# Fitting a nanobody to the strand and helix of a DUF4325 domain

A β-strand beside a helix presents a binder with mixed chemistry. Backbone groups need hydrogen bonds at the right angles, hydrophobic side chains favor burial, and charged groups are costly to pull out of water. Here a nanobody faces all of these on a DUF4325 domain-containing protein from Xanthomonadaceae.

The target sequence: MHSGEEFREDVARALLQQYEHVVFDLSGAAGYSSGFLDEAFGGLVRYYKIEELRQRIEIVAEDDPGAVETAWARIKDADKEARH

The starting nanobody: DVQLVESGGGLVQPGGSLRLSCAASGRTSRINTMGWFRQAPGKEREFVVAINRRGRTHDAVSLEGRFTISRDNAKNTVYLQINSLRPEDTAVYYCASPGRVYFSPGEIEVRYDYWGQGTLVTVSS

Folding the sequences together gives this model.
Amino acid sequence: MHSGEEFREDVARALLQQYEHVVFDLSGAAGYSSGFLDEAFGGLVRYYKIEELRQRIEIVAEDDPGAVETAWARIKDADKEARH
Amino acid sequence: DVQLVESGGGLVQPGGSLRLSCAASGRTSRINTMGWFRQAPGKEREFVVAINRRGRTHDAVSLEGRFTISRDNAKNTVYLQINSLRPEDTAVYYCASPGRVYFSPGEIEVRYDYWGQGTLVTVSS
């Protein structure tokens, strides 16, 4: 069972439906694959415009700043694909 | 940009009741949860109760059910009914709303970034 889609549907969406701003602190955990980040964060554009995501989420990974860049890259790529 | 304005504080006798109001204005379309905190003289601010847009409430266990929160979504206003007032309820009551929540594996921290000016409730015998 892959956790990226579950994270998006069970954690990220639930928090965004309840709170105006969500900080996702990925620090200290085992590494996150680009596939996880794509499903977890890239998939949010199914529900939110990228402009809204920029205002409402923050992604932090003090021990892996590359994961932050990857997550945002996946969001931007998914947004471009959704526009056609 | 959200503004919260409390009203309804005042002087009451022990055993009495009081109803506080908090009206939200500005970017209210994204406010889901609103809540109340209080700060008694010489003490740290403490959580009292909160309510989300769907009406689900969450209160501090120590309040023994004497505090009831409700909301009117059309007016972007929450109400705090305080019953059976005791001298230890004397405090400045603040309306607040979470500006952000911090998620990390294994924990969630709710941070209240929007605050009203406070309304004083004094319970004197």

All structures and binding effects here are computed, not measured, and may be mistaken. Residues are numbered sequentially along each chain, without an antibody numbering scheme.

In the starting model, the nanobody's CDR3 loop runs along the target strand from H21 to D25, while CDR1 sits near target Q17, Q18 and E20. Each variant is made from the template, meaning the best design so far.

## The CDR3 strand and its surroundings

What happens when R27K, G99L and V101D come together? In CDR1, R27 forms a salt bridge with target E20. In CDR3, G99 and V101 make backbone hydrogen bonds to the target strand, and V101 rests against target Y19 and V22. The variant ranks lower, with no reliable pose. Putting a charge against hydrophobic neighbors is a plausible cause, though the mutations cannot be separated.

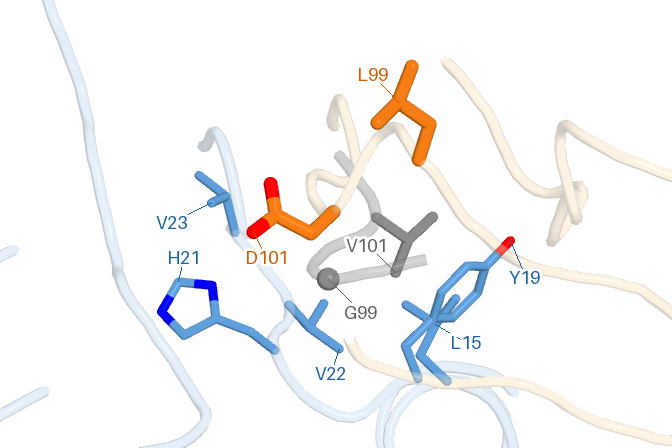
V101D and G99L near target Y19, H21 and V22, with old side chains in gray, new ones in orange and target residues in blue. The close-ups each come from a single predicted structure, whose polar contacts are dashed; the text follows the consensus of the predictions, so the two can differ.

Does R53A matter, given that this CDR2 arginine has no lasting contact with the target? The ranking is essentially unchanged, and the template stays. Alanine makes no steady contact either, which suggests that the position contributes little in this pose.

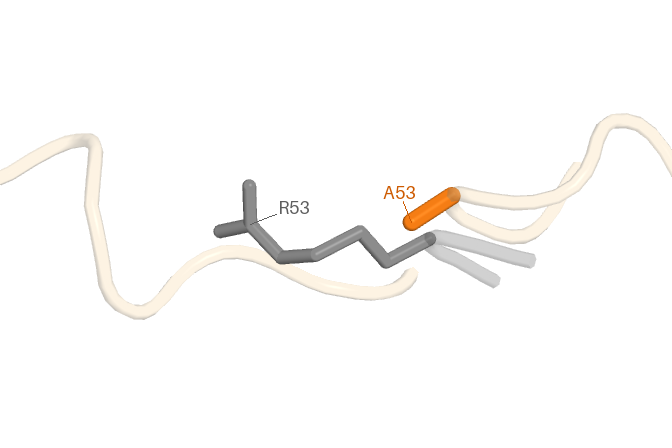
R53A, with no target residue near enough to draw.

Can isoleucine stand in for an aromatic ring, as in F103I? This CDR3 phenylalanine nestles among target F7, V11, L15 and F24, while its backbone pairs with target V23 and D25. The variant is predicted to bind worse and cannot be placed confidently. Hydrophobicity alone seems insufficient: a shorter, branched side chain probably fills this space less well than a flat ring.

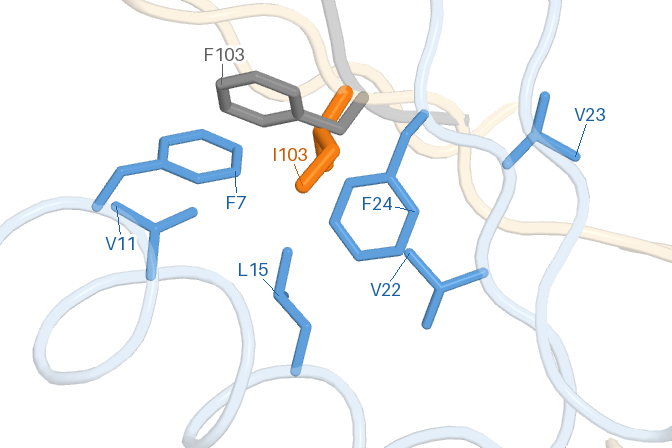
F103I among target F7, V11, L15 and F24.

What about F103L, accompanied by G99S and R100K? Besides the ring between the target's helix and strand, this replaces G99, whose backbone bonds to target H21, and R100, which leans on the same histidine. The modelled interface deteriorates, leaving no dependable pose. Loss of the ring could explain this, although the other mutations may contribute.

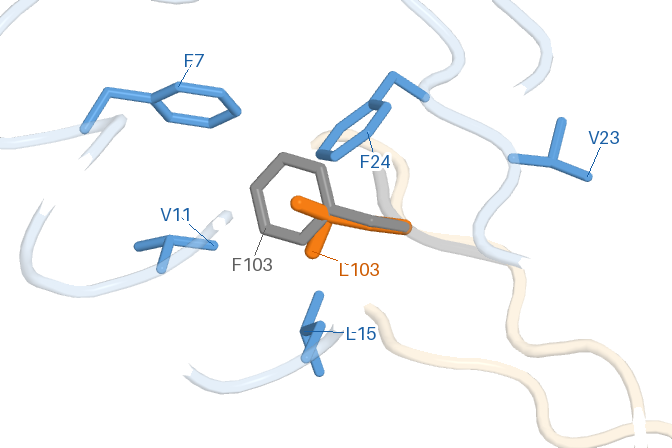
F103L beside target F7, V11, L15 and F24.

How do Y102Q and V110W fare in CDR3? Y102 lies against target V23, and V110 against target Y19. The pair ranks lower, and its placement is uncertain. Tryptophan may be too bulky beside the target tyrosine, or glutamine may cover the target valine poorly.

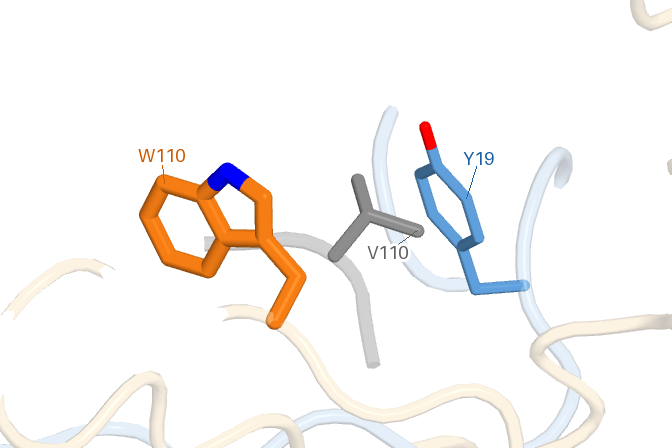
V110W near target Y19, with the variant laid onto the template's pose.

What does the combination R100M, F103L and S104I do? R100 contacts target H21, F103 occupies the hydrophobic patch, and S104 just grazes target D25. Predicted binding is worse, and no clear pose emerges. If the missing ring is the problem, more hydrophobic neighbors apparently do not make up for it.

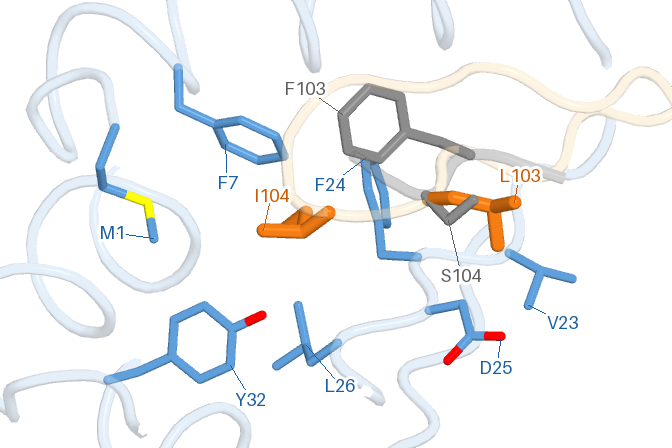
F103L and S104I near target F7, F24, D25 and Y32.

Can the adjacent aromatics turn polar, through Y102R and F103N? Y102 covers target V23, while F103 reaches target F24 and the helix. This variant ranks below the template and has no trustworthy pose. The likely cost is lost hydrophobic packing, since asparagine is small and prefers hydrogen-bonding partners. The starting nanobody remains the template.

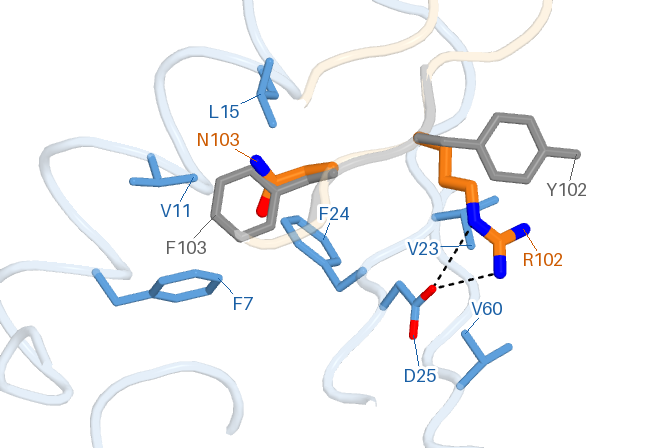
F103N and Y102R near target F7, L15, V23 and D25.

## Around the target's Q18–E20 turn

What does I31P do in CDR1, where the isoleucine has no steady partner on the target? The modelled interface improves, and this variant becomes the template. P31 only brushes target E20, but its neighbors gain contacts. Binder R30 forms a salt bridge with target E20, and binder N32 and T33 hydrogen-bond to the target backbone at E20 and Q18, respectively. Binder V101 loses its packing against target V22. Because proline restricts backbone rotation, it probably helps by shaping the loop.

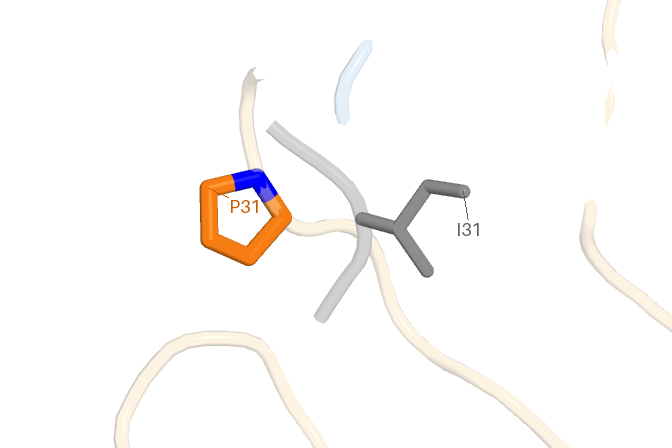
I31P, with no target residue within drawing distance.

Is there room for the larger side chains of P31Y and V101M? P31 lightly touches target E20, while V101 meets target Y19 and pairs with the backbone of target H21 and V23. The variant ranks far lower, without a credible pose. It may both lose the shape of CDR1 and crowd the strand pairing, but neither effect is isolated.

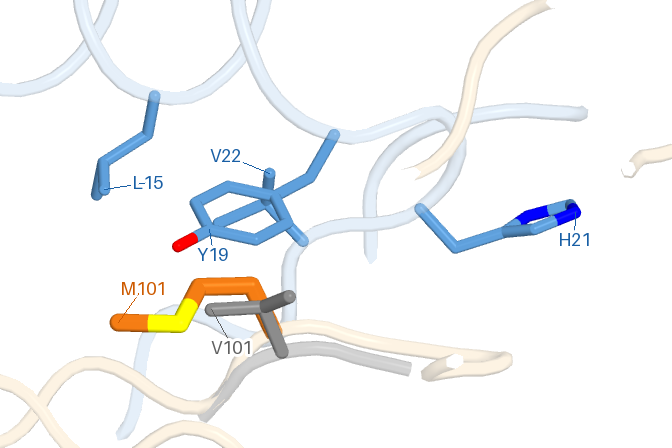
V101M beside target L15, Y19, H21 and V22.

What follows from R53M and R54D in CDR2, with P98A in CDR3? In the current template, R53 lies along target Q17 to Y19 and forms a salt bridge with target E20, but also sits near the positive target R56. R54 skims target Q17, and P98 rests on target Y19. The variant is predicted to bind better, so all three mutations carry forward.

M53 now lies against target Q18 to E20 and makes a backbone hydrogen bond with Q18. That glutamine also gains packing from binder D54 and a hydrogen bond from binder N52. Binder A98 has no steady contact, and binder N32 loses its bond to target E20. Relief of charge repulsion and a closer fit around the glutamine are plausible reasons, though no single mutation can take the credit.

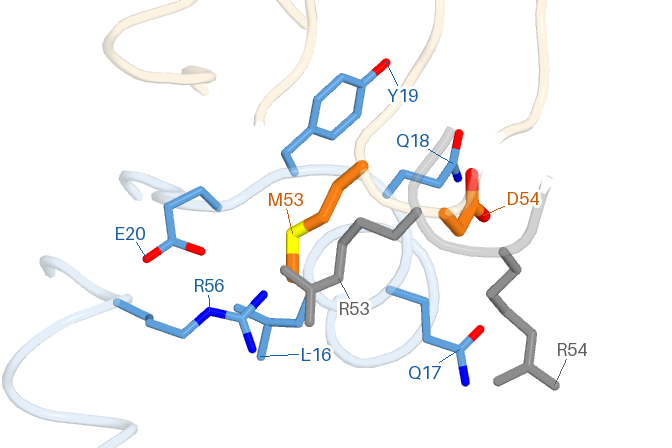
R53M and R54D near target Q17, Q18, E20 and R56.

How does CDR3 respond to G99P and V110P? By now G99 barely reaches target H21, while V110 still sits against target Y19. The modelled interface improves greatly, and both prolines join the template. P99 makes backbone hydrogen bonds with target E20 and H21, and P110 keeps the tyrosine contact. Binder P31 also settles against target Q18 and Y19 and bonds to the E20 backbone, although target Q18 loses its hydrogen bond from binder T33 and its packing with binder N52.

Proline has no backbone NH to donate, but its carbonyl still accepts hydrogen bonds. Together, these prolines may hold CDR3 in a shape that is ready to pair.

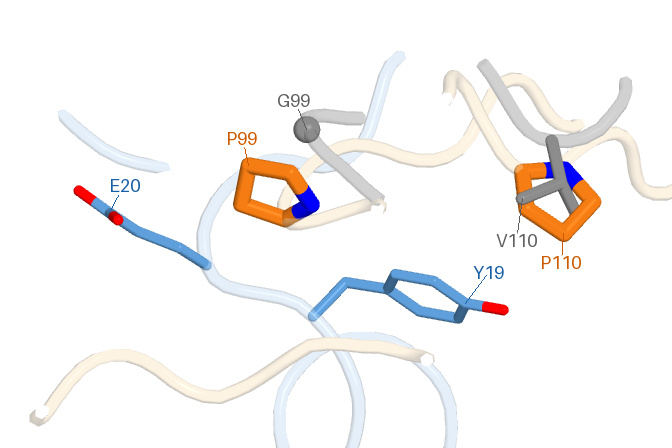
G99P and V110P near target Y19 and E20, with the old binder laid onto the new pose.

What if all three loops change, with P31V, N52Y and I108L? P31 fits against target Q18 to E20, N52 hydrogen-bonds to target Q18, and I108 touches target L15. The result ranks lower. V31 keeps the proline's contacts and adds target Q17, and L108 still meets target L15. However, Y52 only grazes target Q18 and Y19, and binder R30 stops packing against target E20. The lost hydrogen bond or a looser CDR1 could outweigh the added contact.

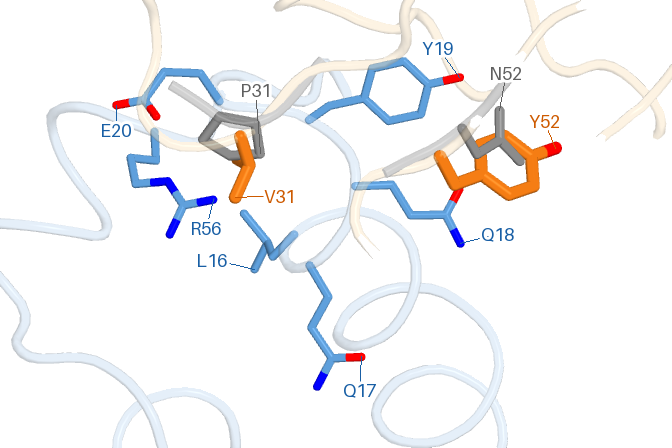
P31V and N52Y beside target Q17, Q18, Y19 and E20.

## The hydrophobic patch and its polar neighbors

Can the CDR3 rings be exchanged for others, through Y102W and F103Y? Y102 now contacts target V23 and hydrogen-bonds to target D25, while F103 remains in its patch. Predicted binding is about the same, so the template is kept. W102 preserves the tyrosine's contacts. Y103 retains the backbone pairing and helix contacts but loses target F24, and binder S104 gains packing against target D25. Both positions seem to tolerate another aromatic, at least in combination.

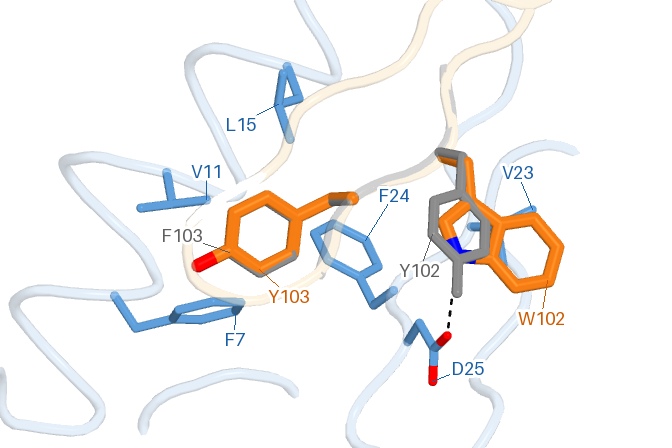
F103Y and Y102W near target F7, L15, F24 and D25.

Do the conservative mutations R27K and N52Q register? R27 no longer has a steady target contact, while N52 hydrogen-bonds to target Q18. The variant ranks roughly level with the template and is not adopted. K27 is also unengaged, Q52 only brushes target Q18, and binder R30 loses its salt bridge to target E20. A new hydrogen bond from the backbone of binder M53 to target Q18 may compensate, so the N52 bond does not appear indispensable.

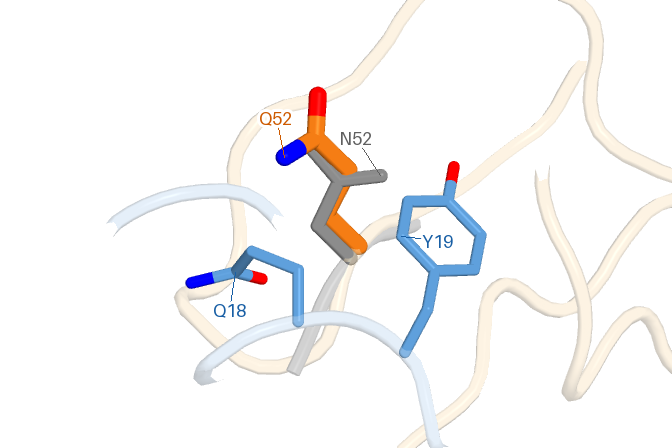
N52Q beside target Q18 and Y19.

What comes of P99R, R100S and S104A along the paired strand? P99 bonds to the backbone of target E20 and H21, R100 leans on that histidine, and S104 lightly touches target D25. The modelled interface deteriorates. R99 keeps the backbone bonds and even adds a salt bridge to target E20, but S100 scarcely reaches target Y19 and H21, and A104 stays marginal. Target L15 trades binder I108 for V101. The new charge pair probably fails to repay lost rigidity or lost histidine packing.

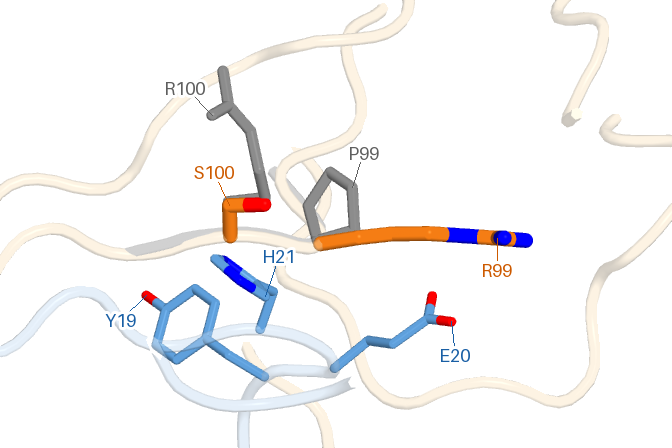
P99R and R100S near target Y19, E20 and H21.

What happens with only a backbone at position 103, as in F103G? The phenylalanine pairs with target V23 and D25 through its main chain and contacts target F7, V11, L15 and F24 through its ring. The variant is predicted to bind far worse, with no reliable pose. Glycine probably leaves the patch uncovered and loosens the strand as well.

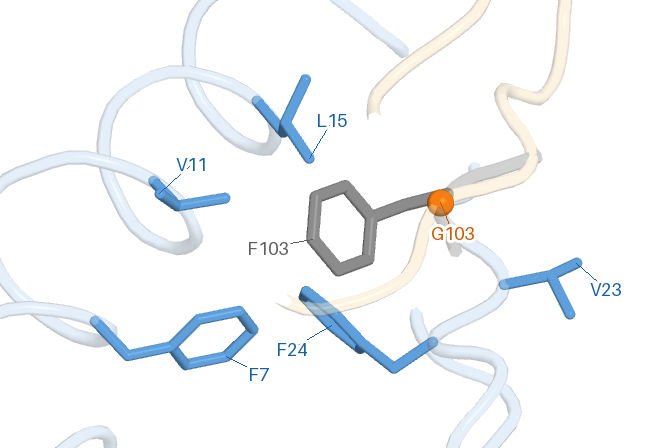
F103G among target F7, V11, L15 and F24.

## The whole interface

The best design carries I31P, R53M, R54D, P98A, G99P and V110P. It ranks far higher than the start, and its interface is predicted with confidence.

Its sequence: DVQLVESGGGLVQPGGSLRLSCAASGRTSRPNTMGWFRQAPGKEREFVVAINMDGRTHDAVSLEGRFTISRDNAKNTVYLQINSLRPEDTAVYYCASAPRVYFSPGEIEPRYDYWGQGTLVTVSS

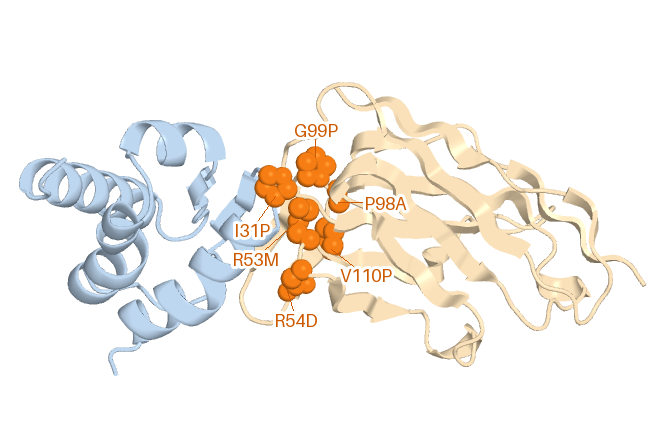
The final complex, with the target in pale blue, the binder in pale orange and side chains that differ from the start as orange spheres.

The predictions favor a CDR3 whose backbone pairs with target E20 to D25 through binder positions 99, 101 and 103. The clearest side-chain preference is an aromatic ring at 103, facing target F7, V11 and L15. Around it, the best model keeps a compact valine at 101 and an aromatic at 102, with R100 against target H21 and I108 against target L15.

At the target's Q18–E20 turn, the models favor proline at binder position 31 and, as a pair, at 99 and 110. They also favor methionine at 53 and aspartate at 54, introduced together with alanine at 98. An amide side chain suits position 52, near target Q18.

The predictions argue most directly against glycine or isoleucine at 103, and every other nonaromatic replacement there also belongs to a lower-ranked variant. Charged or longer side chains at 101, bulky rings at 31, 52 or 110, and removal of the prolines at 31 or 99 also look unfavorable, although that evidence comes from combined mutations.